A methionine on a short loop between helices marks one edge of this site on an HPt domain-containing protein from Lachnospiraceae. Beside it lies a helical surface of leucines, valine and another methionine, bordered by arginines and other polar residues. The binder was a 63-residue minibinder. All structures and binding effects here were computed, and none has been checked by experiment.

Target sequence: MLTIEKLKEYGADTDEGLKRCMGNEGLYLRLAAMAAQQPEFGQLENYIKDHDMKSAFQAAHSLKGVIGNLSITPLYEKVCEITELLRYESPADYDDLVKTIIELRDKYRSLCE

Starting binder sequence: QPVTPEEFLRYLASTEGSPEEPMEDLAQLAFSFFSPEEPEGREVVEEARRLARRARRRRRRRR

A model of the two together, with the target as the first chain:
């Protein structure tokens, strides 16, 4: 079960996340748990595999908003990185970036168990 | 337990008068978790759109 302590151990800025939820800890924790299940993680992975870079950008941008607004910093930083590369269609090892994001998402999901 | 559309709508209503930054942040969360295609989510998304428009107007005035 997700807790403020587990989020802090993961690296989340929970003070900022709670501020963005107006101090509502219950809401913050429930939204943070829902974020772990966002379909855009799998969508991003599939779009990169299919070389659909415009759709990949849209999925990454959506994740950036959700993860950023909850201040899940380690995941946010990687999602920001891939989002900016996709925004400008920059050359990059997108398979490696996605693999890292999925690994971070899986670690985060384990906090919700 | 997932946050229901009804719960989120009540939460959005309780933020009236809050600073612009959290209102825009909450609107983005609503867009991510709820869909206007579903009857239960439509009110949440419509309220989030209202908050996002309000926040953008406030930012423009500050420039």
């Amino acid at each position: 079960m997700l807790t403020i302590e587990k989020l802090k151990e993961y690296g989340a800025d929970t003070d900022e996340g709670l501020k963005r939820c107006m101090g509502n800890e219950g809401l913050y924790l429930r939204l943070a748990a829902m974020a772990a299940q966002q379909p855009e993680f799998g969508q991003l992975e599939n779009y990169i595999k299919d070389h659909d870079m415009k759709s990949a950008f849209q999925a990454a941008h959506s994740l950036k908003g959700v993860i950023g607004n909850l201040s899940i910093t380690p995941l946010y930083e990687k999602v920001c990185e891939i989002t900016e590369l996709l925004r400008y269609e920059s050359p990059a090892d997108y398979d490696d970036l996605v693999k890292t994001i999925i690994e971070l998402r899986d670690k985060y999901r384990s906090l919700c168990e | 337990q997932p946050v229901t559309p009804e719960e989120f709508l009540r939460y959005l209503a309780s933020t009236e008068g809050s600073p612009e930054e959290p209102m825009e942040d909450l609107a983005q969360l609503a867009f991510s978790f709820f869909s206007p295609e579903e009857p239960e989510g439509r009110e949440v998304v419509e309220e989030a759109r209202r908050l996002a428009r309000r926040a953008r107007r406030r930012r423009r005035r500050r420039r």

In the starting model, the binder's N-terminal loop lay along the target's R30 and M34. Its first helix faced the target's M22, L27 and L31, and its second reached across to V66, N69 and L70. This design served as the current lead until a replacement beat it.

The first trial concerned F33L, and predicted binding worsened. On the binder's second helix, F33 had rested against the target's L31, M34, A35, Q38 and V66. With leucine there, the complex could not be placed reliably. Leucine is hydrophobic too, but it may have been too small to cover a patch this broad.

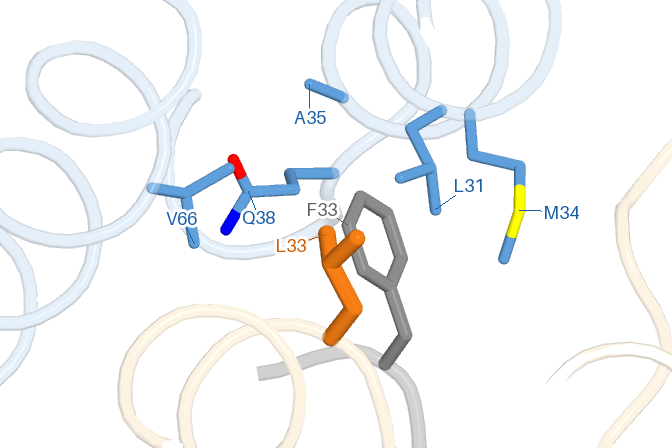
F33L near the target's L31, M34, A35, Q38 and V66, with the old side chain in gray, the new one in orange and target residues in blue. The close-ups each come from a single predicted structure, whose polar contacts are dashed; the description keeps to bonds found in a majority of the models.

When V3N was tried, it came out far behind the current lead in predicted binding. V3, in the binder's opening loop, had nestled among the target's L27, R30, L31 and M34, and the variant gave no trustworthy arrangement. Asparagine is similar in size, but its amide needs hydrogen-bond partners that this mostly greasy spot probably could not supply.

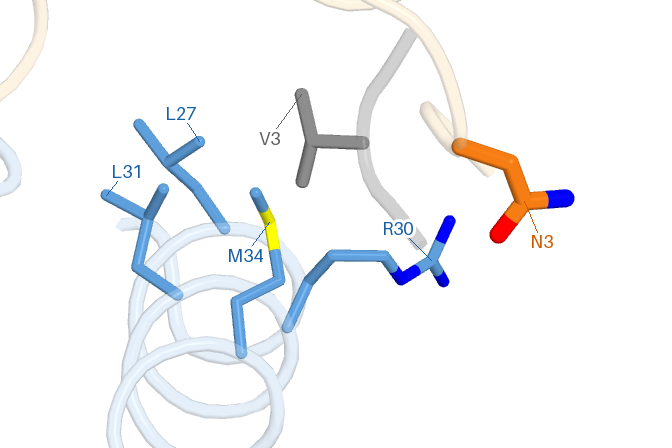
V3N beside the target's L27, R30, L31 and M34.

Following F33Y, the target was expected to be bound far less well. Tyrosine only adds a hydroxyl to the ring that had lain against the target's L31, M34 and V66, yet the binder's position became uncertain. The extra group may have been crowded, or buried without a partner.

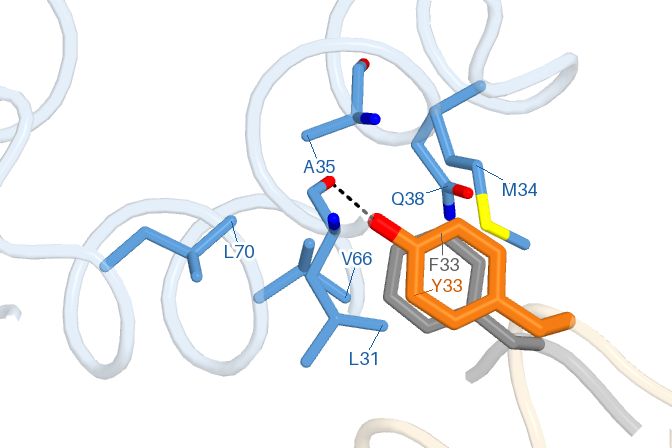
F33Y among the target's L31, M34, A35, Q38, V66 and L70.

For P2D, the computed call was no real difference. Like proline, aspartate at this loop position touched the target's M34 and hydrogen-bonded through the backbone to R30. A backbone bond needs no particular side chain, which likely explains the tolerance. Proline stayed.

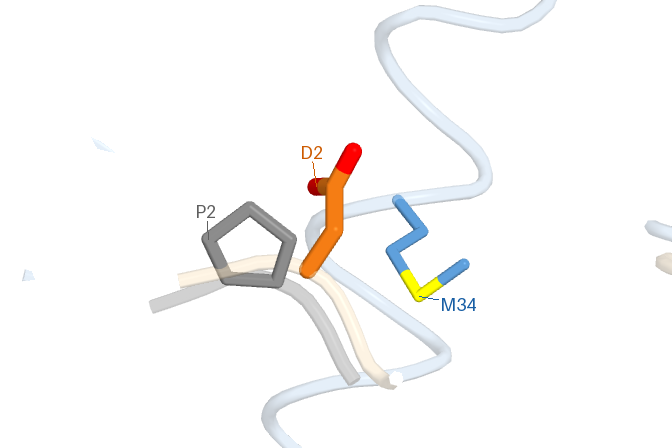
P2D next to the target's M34.

With V3W, predicted binding fell sharply. Valine's contacts with the target's L27, R30, L31 and M34 gave way to a model too uncertain to interpret. Tryptophan offers plenty of hydrophobic surface, but its double ring was probably more than the space could hold.

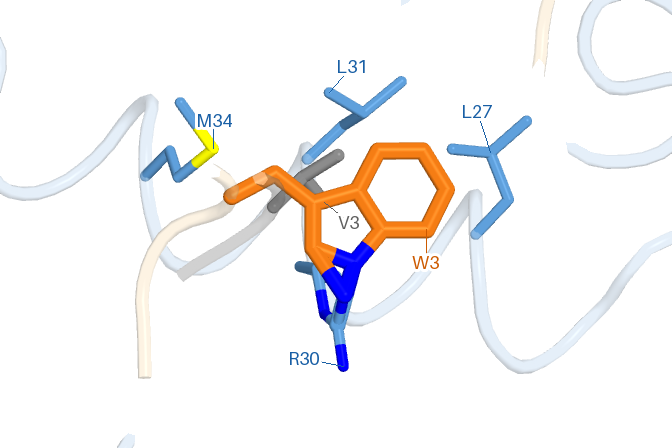
V3W with the target's L27, R30, L31 and M34.

Y11I finished far ahead of the current lead in modelled binding. On the binder's first helix, Y11 had hydrogen-bonded to the backbone of the target's C21 and touched M22, N24 and L27. Isoleucine kept only the L27 contact, but the second helix gained ground: the binder's Q28 made a backbone hydrogen bond with the target's N69, S32 also bonded to N69, and L29 reached the target's L31. Removing the bulky ring may have let the whole binder settle more closely, outweighing the lost bond. Y11I was carried forward.

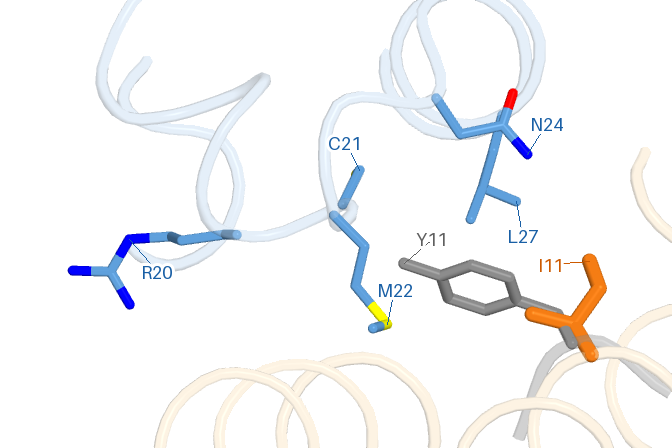
Y11I near the target's R20, C21, M22, N24 and L27.

After I11E, the target was predicted to be held far more weakly than by the new lead. Isoleucine had leaned on the target's L27, whereas glutamate left no dependable placement. Moving a charge out of water and against a leucine is costly, so the position seemed to want a side chain that was nonpolar as well as compact.

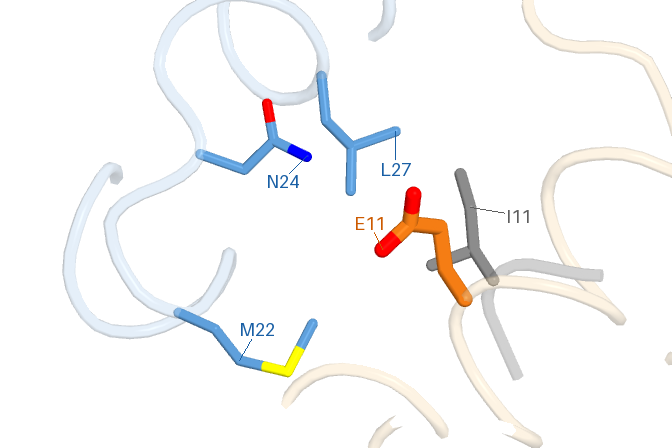
I11E facing the target's M22, N24 and L27.

The computed verdict on V3L was much worse. Leucine met the target's R30, L31 and M34, just as valine did in the current lead, but the binder's F8 lost contact with the target's L31. One extra carbon and a different branch point may have nudged the neighbouring helix out of place. Along with asparagine and tryptophan, this suggested that shape mattered here as well as hydrophobicity.

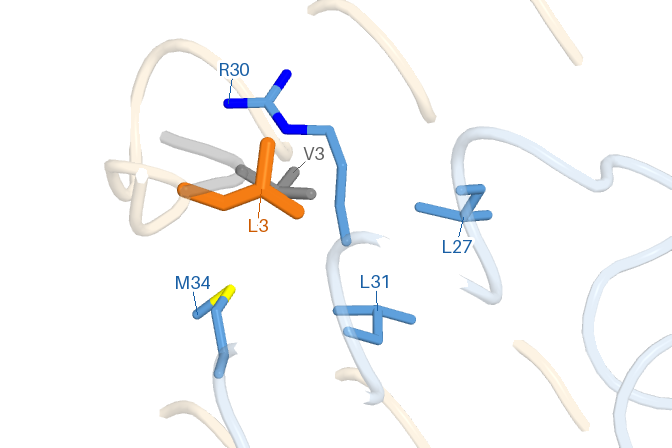
V3L against the target's L27, R30, L31 and M34.

F33L was tried again, now alongside I11, and predicted binding dropped steeply. Leucine retained the target's L31, M34 and V66 but no longer reached A35, Q38 or L70. The contacts that Q28, L29 and S32 had gained on the binder's second helix also vanished, and a new one from the binder's F34 to the target's M34 did not compensate. The phenyl ring appeared to seat that whole helix.

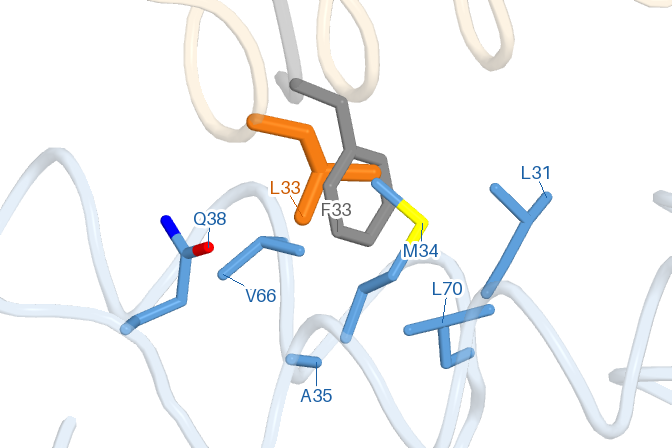
F33L with the target's L31, M34, A35, Q38, V66 and L70.

L26M came out well ahead of the current lead, with a large predicted gain. L26, on the binder's second helix, had only grazed the target's R20, M22 and L27, while methionine made steady contact with M22 and L27. Its longer, flexible chain plausibly filled a gap that leucine could not. Nearby contacts shifted too: the binder's F8 traded the target's L31 for L27, L29 traded L70 for C21, and F33 let go of Q38. M26 joined I11 in the current lead.

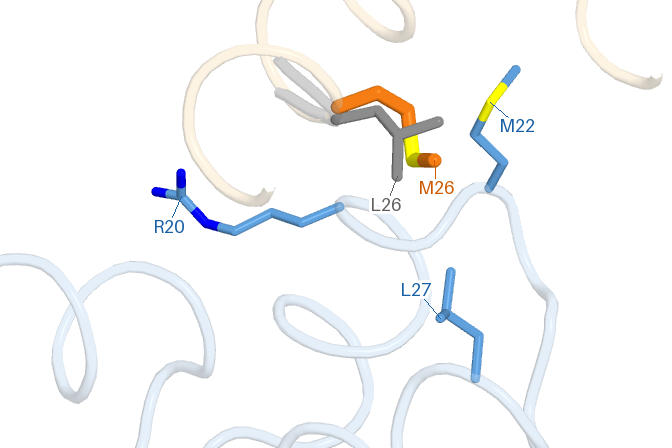
L26M beside the target's R20, M22 and L27.

Following S14E, the target was expected to be bound much less tightly. Neither serine nor glutamate at this first-helix position made lasting contact with the target. Elsewhere, the binder's E21 lost its salt bridge to the target's K19, F8 left L27, and L29 slipped from C21 to L70. The effect seemed indirect, and the contacts did not reveal its cause.

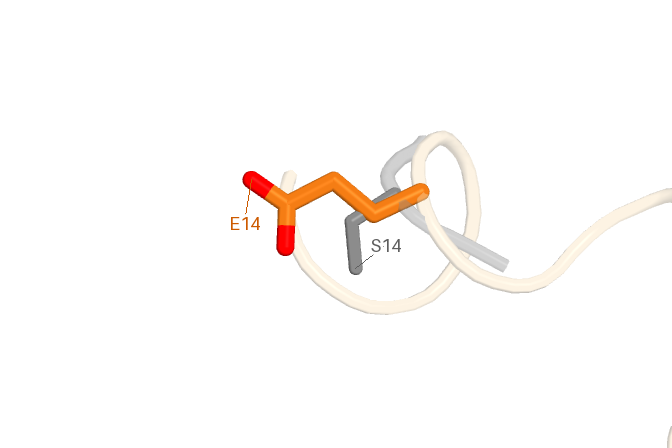
S14E, with no target residue near enough to be drawn.

For D25E, the prediction was far worse. Both acids, on the binder's second helix, lay against the target's R20. With glutamate, however, the binder's E21 again lost its salt bridge to the target's K19, and L29 moved from C21 to L70. The added length may have displaced this end of the helix even though the charge was unchanged.

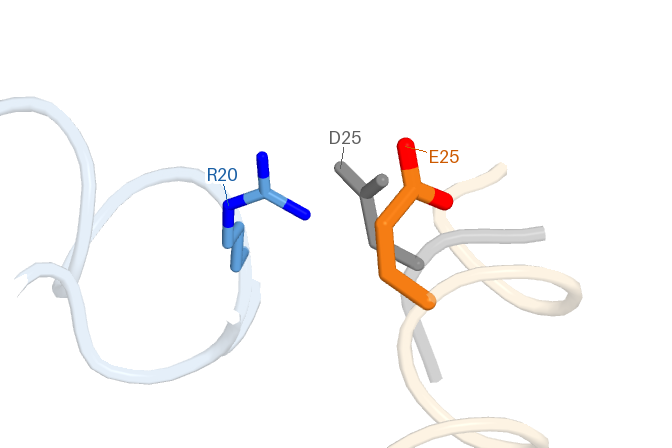
D25E next to the target's R20.

With F8M, predicted binding held about steady. F8, on the binder's first helix, had touched the target's L27, whereas methionine merely brushed L31. The binder's F33 regained the target's Q38, and L29 lost C21. Apparently neither an aromatic ring here nor that C21 contact was essential. The current lead kept F8.

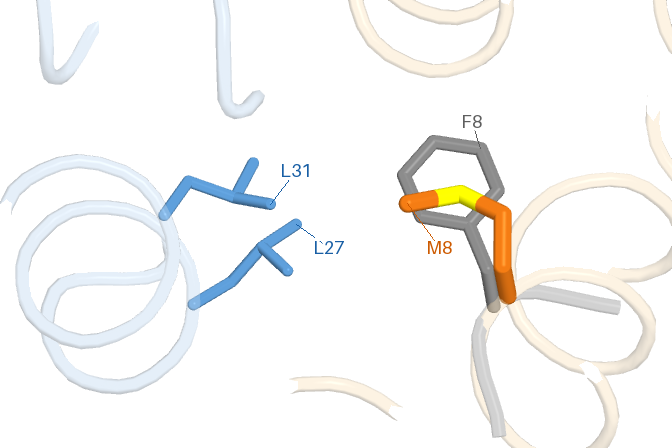
F8M near the target's L27 and L31.

Q1G came out roughly level with the current lead in computed binding. The binder's first residue hydrogen-bonded to the target's R30 through its backbone, which glycine did equally well. The glutamine side chain seemed to add little, though it was retained.

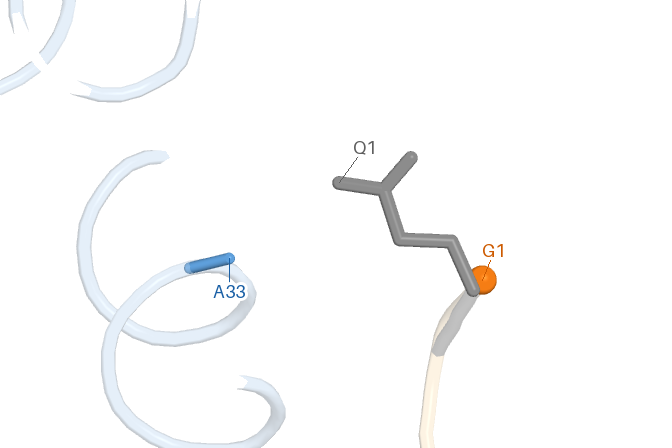
Q1G near the target's A33.

When V3W was repeated on the lead carrying I11 and M26, the target was again predicted to be bound far worse. Valine had been in contact with the target's L27, R30, L31 and M34, and tryptophan once more left the complex unresolved. The improvements elsewhere had apparently made no room for it.

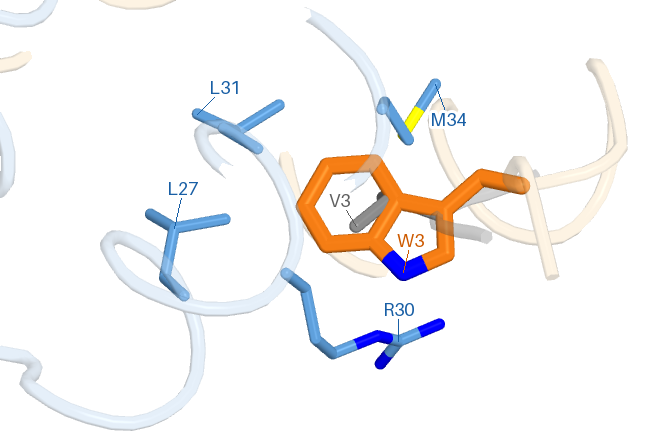
V3W among the target's L27, R30, L31 and M34.

The call on V3E was much weaker predicted binding. Glutamate might in principle pair with the target's R30, but no credible binding geometry emerged. It probably put a charge, on a longer chain, where valine had fitted snugly against the target's L27, L31 and M34.

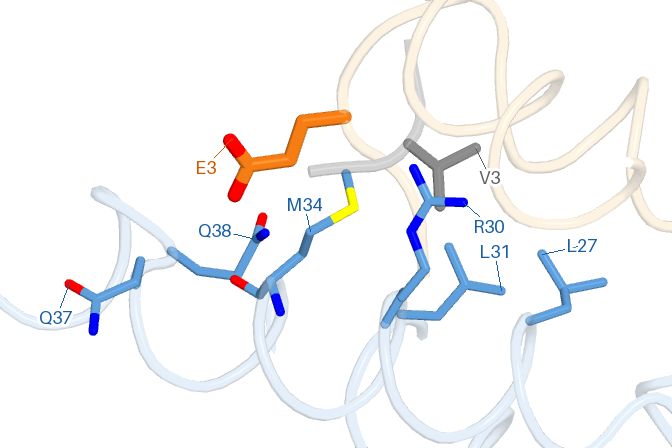
V3E laid onto the earlier design's pose, with the target's L27, R30, L31, M34, Q37 and Q38.

The best design overall was Y11I+L26M, with a confidently modelled interface and far better predicted binding than the start.

Final binder sequence: QPVTPEEFLRILASTEGSPEEPMEDMAQLAFSFFSPEEPEGREVVEEARRLARRARRRRRRRR

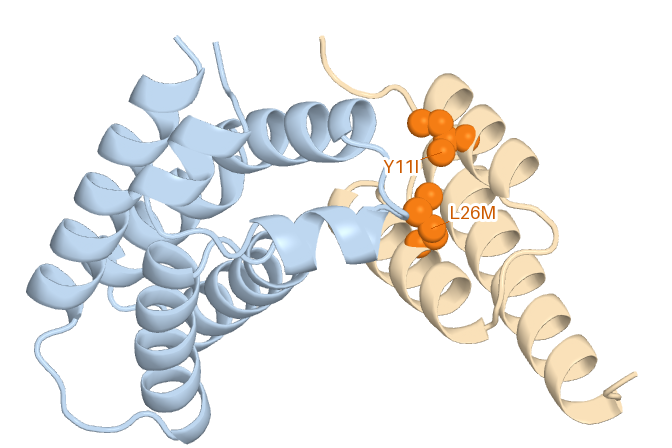
The whole final complex, with the target in pale blue, the binder in pale orange and the side chains that differ from the start as orange spheres.

For this target, the predictions favored closely fitted hydrophobic side chains. Binder position 3 wanted a small, branched valine against the target's L27, R30, L31 and M34, and position 33 wanted phenylalanine across L31, M34, A35, V66 and L70. A compact isoleucine at binder position 11 suited the target's L27, and a flexible methionine at 26 suited M22 and L27.

Around that core, the favored design had salt bridges from the binder's E7 and E21 to the target's R30 and K19, and a hydrogen bond from the binder's S32 to N69, though none of these binder residues was itself replaced. Binder positions 1, 2 and 8 tolerated the replacements tried. The predictions argued against polar, charged or larger side chains at binder position 3, leucine or tyrosine at 33, tyrosine or glutamate at 11, and glutamate in place of S14 or D25.